Interviewer: What is the target, and where does the binder sit?

Designer: It is a Cupin 2 conserved barrel domain-containing protein from Streptomycetaceae. A nanobody is modelled against a patch of its strands and adjoining loops. Every structure and outcome here is a prediction, with no experiment behind it.

Interviewer: The target sequence is: MLVPAGADLVGAQGVRISERVSTATVGSARLCGFFATLGPGERTAVHHHAEEETVVLLTAGSCDVFSGAGLSGGVHMRVGDVVFIPSGCVHQVLAGPHGFTAFEVRSGGMDRTELVDPA

The starting nanobody is: ELQLVESGGGLVQAGGSLTVSCAASGSTSSIILMGWSRQAPGKERELVAEINGLGSIYYADTVKGRFTISRDNAKNTLYLQMNSLKPEDTAMYYCAAAIEGKQSQEPFDYWGQGTQVTVSG

The two are predicted to dock like this:
């Protein structure tokens, strides 16, 4: 099944989302998949996905994913990099100077993002 | 609160070198990104360089190879070493920082008052 472009929305953490695979679009029960975009220098809120696991593929631009206690650790992503984010992992994403686009897959039929108070 | 104070600006001849500094005080442990922007009279402010807490560095094309950004975390001080200066580099240079945890559509949350760099010749 070729999946057409779905709804455009803004996630609770502040990313622009182009929905592709979800319960709403294709009746998926166990996966959702979407493009996430931030503009130059934009930052998400601090967040986690309490029950869901996430795979992120960076398709354009660059970003840094800060994680862990006090957001002191993390990784830099370039195009083609793949990051796994475990359930409950607190993180914040900082877009590079040209922004980024990523394709994300999350367990569960819809995106569920929970904001976390900053440390 | 976070406070940023620039210093080290001045007059320098074309081809010369100058280092500007930015001392950060207050909630410095929250800093996730620092950078330098500049604004010449009658022009828009432009990003010059930035460095984040994971060590990623960006330079504007106009300064790449001539300017070096660095940060001394022990002193909470950001530096911009400017070499091979040109009259076009004449501007007010602003230190800026972003703090962790806050969603934003702007790259920086806090700005200093600026330090003037003037390149003659």
């Amino acid at each position: 099944m070729l999946v057409p472009a779905g709804a455009d929305l803004v996630g609770a953490q502040g990313v622009r989302i182009s929905e592709r695979v979800s319960t709403a679009t294709v009746g998926s029960a166990r996966l959702c998949g979407f493009f996430a975009t931030l503009g130059p220098g934009e930052r998400t809120a601090v967040h986690h996905h309490a029950e869901e696991e996430t795979v992120v593929l960076l398709t354009a631009g660059s970003c840094d994913v800060f994680s862990g206690a006090g957001l002191s650790g993390g990784v830099h992503m370039r195009v083609g990099d793949v990051v796994f984010i475990p359930s409950g992992c607190v993180h914040q994403v900082l877009a590079g100077p040209h922004g980024f686009t990523a394709f994300e897959v999350r367990s569960g039929g819809m995106d569920r993002t929970e904001l976390v108070d900053p440390a | 609160e976070l406070q940023l104070v620039e210093s080290g600006g001045g007059l320098v001849q074309a081809g010369g070198s100058l280092t500007v500094s930015c001392a950060a005080s207050g909630s410095t442990s929250s800093i996730i990104l620092m950078g330098w922007s500049r604004q010449a009279p009658g022009k828009e402010r432009e990003l010059v360089a930035e460095i984040n807490g994971l060590g990623s560095i960006y330079y504007a094309d106009t300064v790449k190879g001539r300017f070096t950004i660095s940060r001394d975390n022990a002193k909470n001080t950001l530096y911009l070493q400017m070499n091979s200066l040109k009259p076009e580099d004449t501007a007010m240079y602003y230190c800026a920082a972003a703090i962790e945890g806050k969603q934003s559509q702007e790259p920086f949350d806090y700005w200093g008052q600026g330090t003037q760099v003037t390149v003659s010749g």

With each chain numbered sequentially, how do they meet?

Designer: The binder's CDR1 and CDR2 loops lie near target F66, while CDR3 runs along the target loop carrying R43. Each mutant is compared with the parent, the best design up to that point.

Interviewer: What does I99V do in CDR3?

Designer: Predicted binding is essentially unchanged, so the parent stays. Both residues hydrogen-bond to target R43 through the backbone, which may be why a shorter side chain matters little.

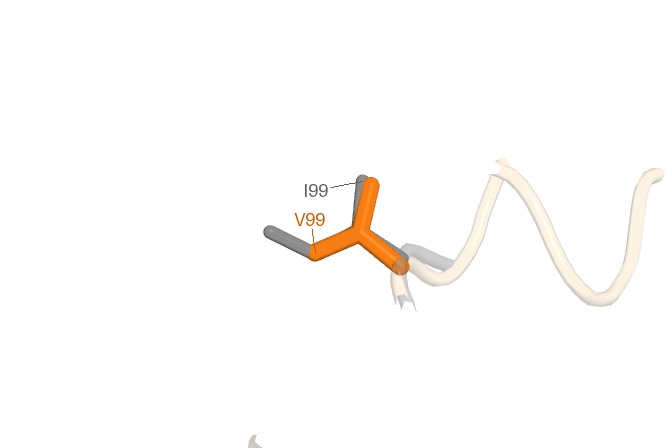
I99V, with the old side chain gray and the new one orange; target residues, blue in close-ups, are too distant to appear here. Here and below, any dashes link polar atoms that lie close in one sampled model; the text counts only contacts that most of the models share.

Interviewer: And D109E, further along CDR3?

Designer: It is expected to reduce affinity. D109 forms a salt bridge with target R43, and the mutant has no reliable placement. Glutamate keeps the charge, so its extra length may be the problem.

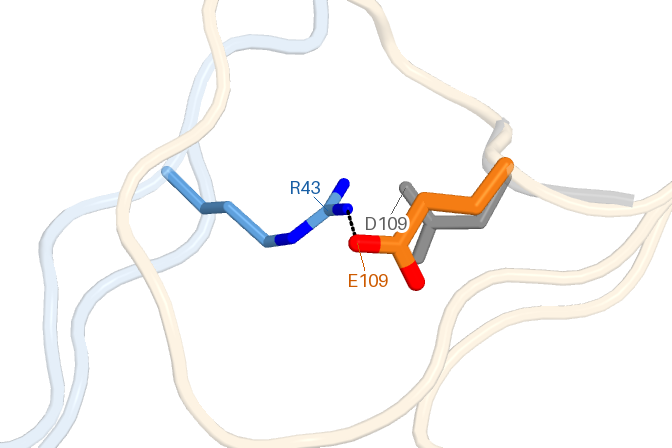
D109E beside target R43.

Interviewer: What about I32Y+Y58W, in CDR1 and CDR2?

Designer: The calculation disfavors the pair. In the parent, I32 rests on target F66 and Y58 on target P97. Larger rings might crowd these spots, but the mutant's pose is uncertain and neither mutation can be singled out.

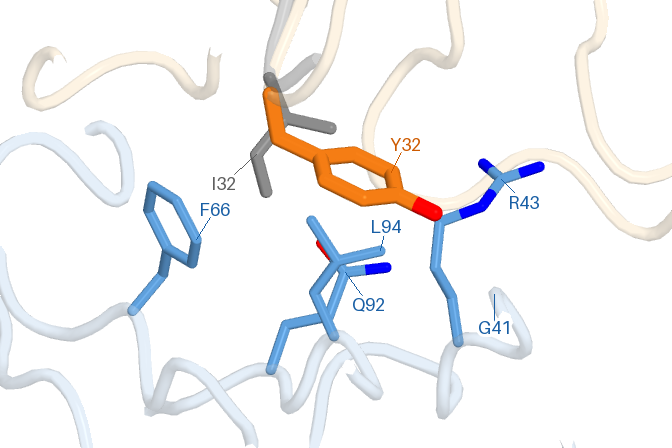
I32Y overlaid on the parent's pose, near target R43, F66 and L94.

Interviewer: How does D109W fare?

Designer: It is a predicted loss, without a dependable pose. Tryptophan cannot form the salt bridge to target R43. Taken with the glutamate result, this suggests that both charge and reach matter.

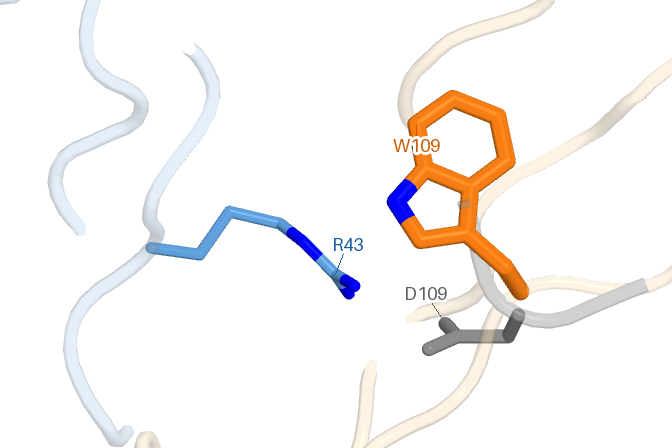
D109W overlaid on the parent's pose, beside target R43.

Interviewer: Suppose CDR3 takes K102W+S104D?

Designer: That mutant is less likely to bind, by the model. The K102 backbone hydrogen-bonds to target R43 and Q92, while S104 holds R43 through both backbone and side chain. Either mutation could upset this arrangement, and no clear pose emerges to say which.

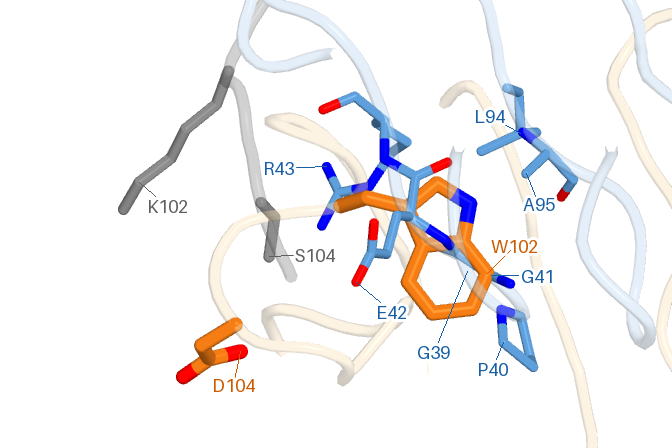
K102W+S104D overlaid on the parent's pose, near target E42, R43 and L94.

Interviewer: And S104Q alone?

Designer: It is predicted to weaken binding, and the docking becomes uncertain. Glutamine can form hydrogen bonds too, but is probably too long to reproduce serine's close fit with target R43.

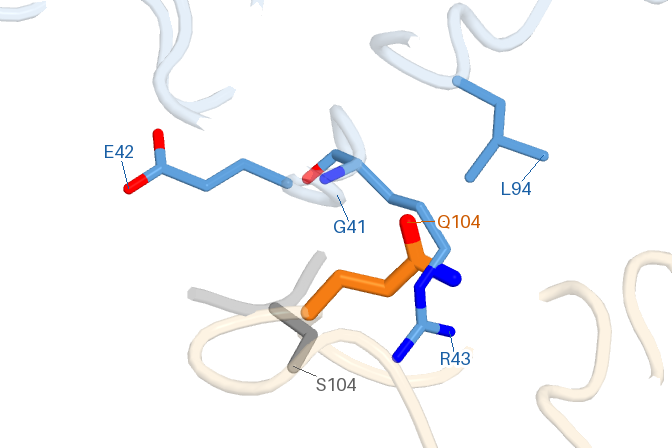
S104Q overlaid on the parent's pose, near target G41, E42 and R43.

Interviewer: What happens with P107Q?

Designer: Affinity is expected to drop. P107 lies against target G41, and the mutant cannot be placed with confidence. Proline restricts the backbone, so it may help hold CDR3 in shape.

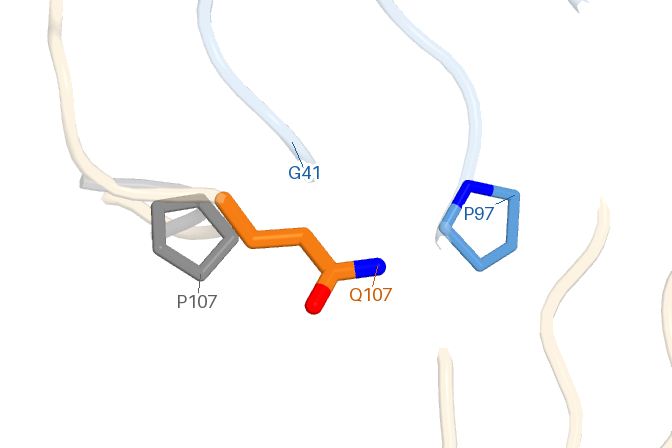
P107Q with target G41 and P97.

Interviewer: How about S56M+Q105S, spanning CDR2 and CDR3?

Designer: Together they give a predicted loss. S56 hydrogen-bonds to target D64 and H76, and Q105 leans on target E42. Methionine lacks the hydroxyl and serine has less reach than glutamine, but with the pose unresolved, either could be responsible.

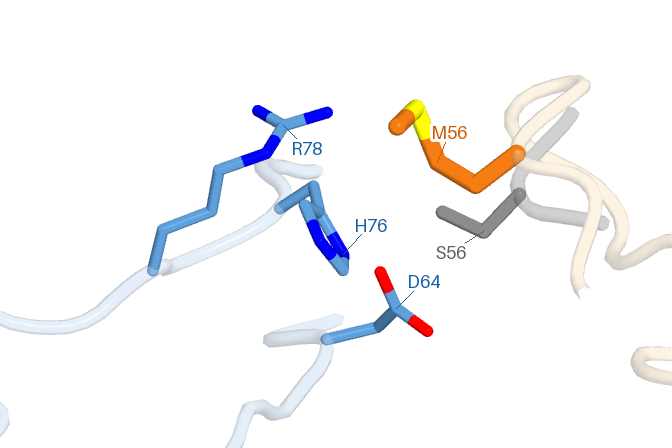
S56M with target D64, H76 and R78.

Interviewer: What does G101P do within CDR3?

Designer: It is disfavored by the calculation, with no trustworthy pose. The G101 backbone hydrogen-bonds to target Q92. Proline has no amide hydrogen and allows far fewer backbone angles, either of which could matter here.

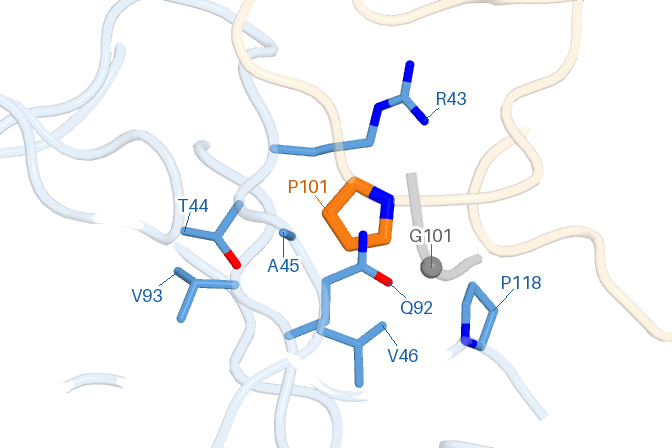
G101P overlaid on the parent's pose, near target V46, Q92 and P118.

Interviewer: And N52Y in CDR2?

Designer: This is expected to enhance affinity, and it becomes the parent. Asparagine hydrogen-bonds to target D64 and touches F66, whereas tyrosine lies against target L94, G96 and P97. Its ring plausibly suits that largely nonpolar surface. Elsewhere, binder S56 loses its bond to target D64, but binder I32 gains packing on target R43. New hydrogen bonds also join binder Q103 to the target Q13 backbone, and the binder P107 backbone to R43.

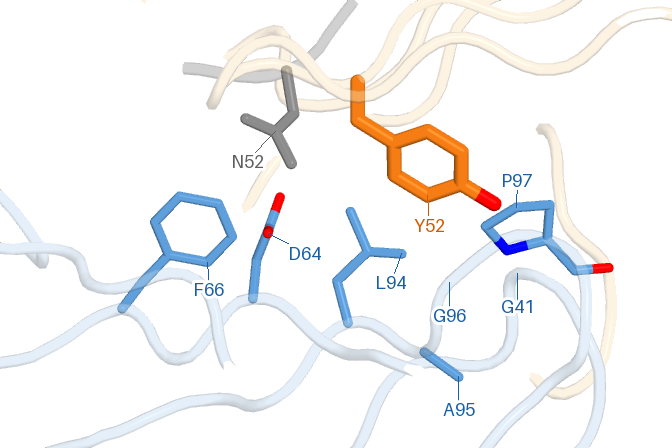
N52Y among target D64, F66, L94, G96 and P97.

Interviewer: On that parent, what about G101L?

Designer: It brings a large predicted loss. Glycine's backbone bonds to target Q92, while the leucine mutant finds no convincing pose. As with proline, there may be too little room or backbone freedom.

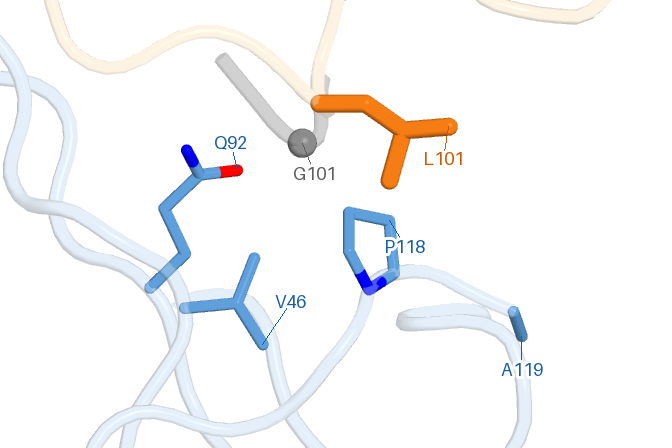
G101L with target V46, Q92 and P118.

Interviewer: What does Q105R do?

Designer: It is predicted to strengthen binding and is carried forward. Arginine keeps glutamine's packing on target E42, adds a salt bridge to it, and hydrogen-bonds to the target G14 backbone. Those additions apparently outweigh the nearby positive charge of target R16.

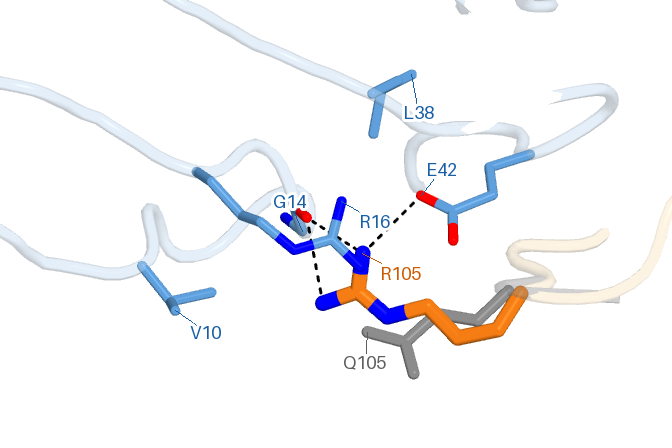
Q105R with target G14, R16 and E42.

Interviewer: And G53R+Y58A, both in CDR2?

Designer: The calculation favors this pair, making it the new parent. Where G53 only grazes target D64, R53 rests on target F66, and A58 still meets target P97 as tyrosine does. Arginine's long side chain can lie well against an aromatic ring, but the gain cannot be assigned to either mutation alone.

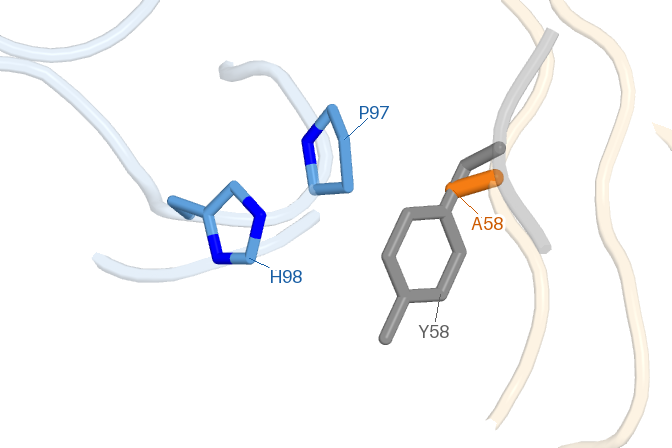
Y58A with target P97 and H98.

Interviewer: How does S104I fare?

Designer: It is far less likely to bind, by the model. Serine's hydrogen bonds to target R43 give way to a glancing contact, and binder P107 comes off target G41. A branched, nonpolar side chain seems to displace this part of the loop.

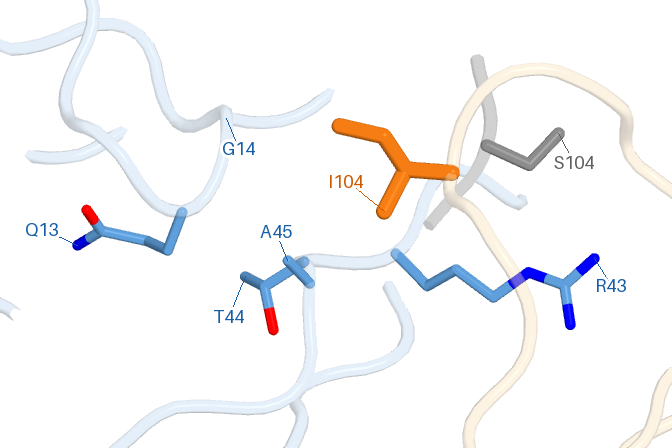
S104I with target R43, T44 and A45.

Interviewer: What about G101S?

Designer: It is expected to reduce affinity sharply. Serine keeps the backbone bond to target Q92 and adds contact with target P118, so the contacts do not explain it. Since proline and leucine also lose, the loop may need a shape that glycine adopts most easily.

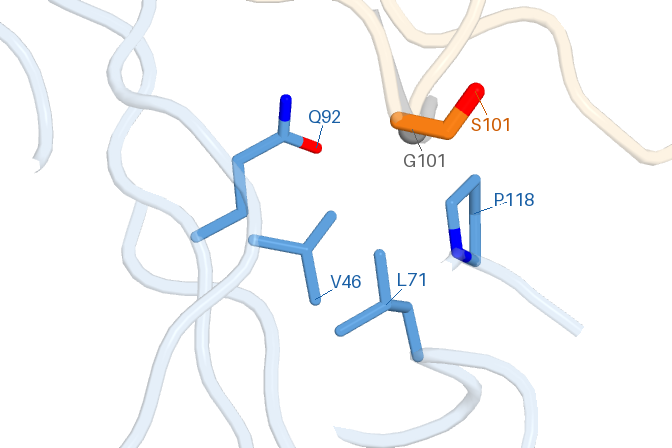
G101S with target V46, L71, Q92 and P118.

Interviewer: And going back with R105Q?

Designer: The reversal is predicted to weaken binding. Glutamine only brushes target E42, giving up the salt bridge and the bond to target G14, and binder P107 loses its packing on target G41. Removing the like charge near target R16 apparently does not compensate.

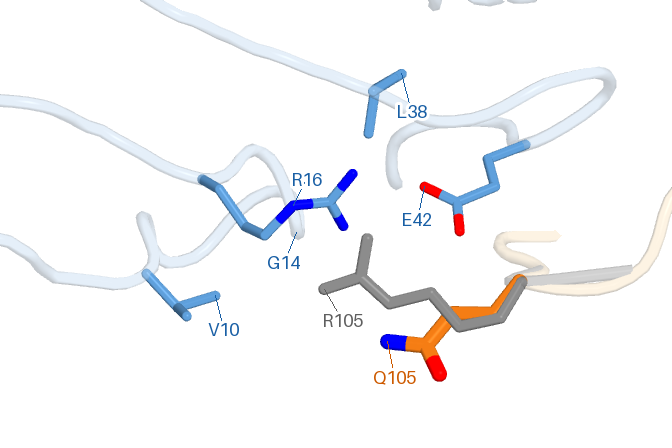
R105Q with target G14, R16 and E42.

Interviewer: What comes of E106D+P107H?

Designer: A predicted loss. D106 retains the backbone bond to target R43. H107 still meets target G41, and also packs against target P40 and bonds to its backbone, while binder Y52 gains a bond to the target G96 backbone. However, binder S104 loses a hydrogen bond to R43. That may outweigh the additions, though either mutation could be the cause.

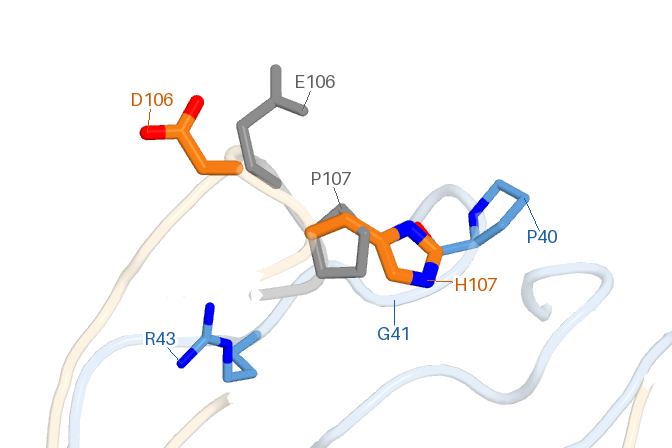
E106D+P107H with target P40, G41 and R43.

Interviewer: How about E50F in CDR2?

Designer: It is strongly disfavored by the calculation. Both residues make only marginal contact with target P97, so the interface offers no explanation. The effect might lie within the nanobody itself.

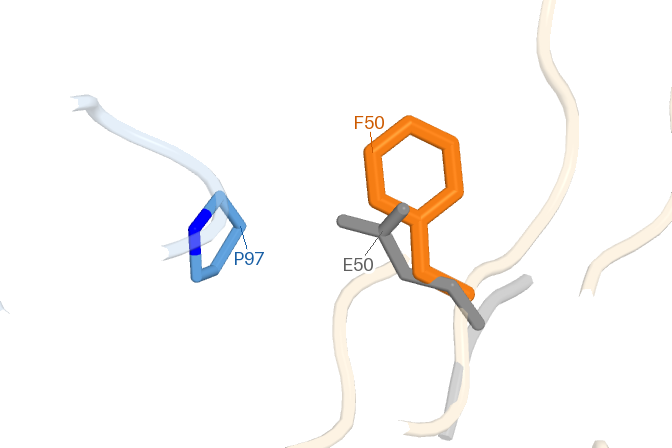
E50F beside target P97.

Interviewer: And S104D by itself?

Designer: Binding is predicted to weaken greatly. Despite its opposite charge, aspartate scarcely contacts target R43, and serine's hydrogen bonds disappear. Binder P107 also leaves target G41. New bonds from binder Y52 to target G96 and from binder K102 to R43 do not rescue it, suggesting that fit matters more than charge here.

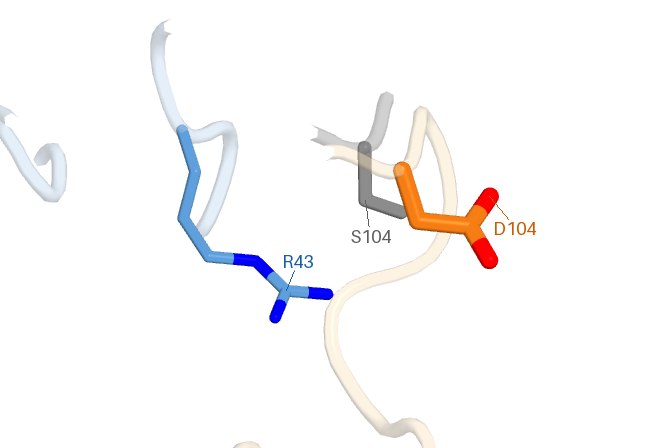
S104D beside target R43.

Interviewer: Which design ranks highest overall?

Designer: The one carrying N52Y+G53R+Y58A+Q105R. It is far more likely to bind than the start, by the model, and its interface is predicted with confidence.

Its sequence is: ELQLVESGGGLVQAGGSLTVSCAASGSTSSIILMGWSRQAPGKERELVAEIYRLGSIAYADTVKGRFTISRDNAKNTLYLQMNSLKPEDTAMYYCAAAIEGKQSREPFDYWGQGTQVTVSG

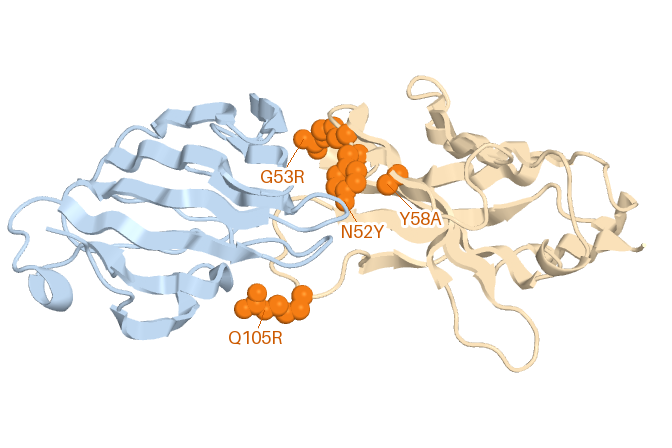
The final complex, with the target pale blue, the binder pale orange and side chains that differ from the start as orange spheres.

Interviewer: So what does this target want from a binder?

Designer: The predictions favor a CDR3 fitted closely around target R43, with backbone bonds from binder positions 99, 104 and 106, a small hydroxyl at 104 and a short acid at 109. They favor glycine at 101, beside target Q92, proline at 107, against target G41, and arginine at 105, reaching target E42 and G14.

In CDR2, they favor an aromatic ring at 52 over target L94, G96 and P97, along with R53 and A58 as a pair. Binder I32, R53 and L54 together cover target F66.

They argue against replacing binder G101, S104, P107 or D109, even conservatively in the cases of G101S and D109E, and against phenylalanine in place of binder E50, although that position hardly meets the target.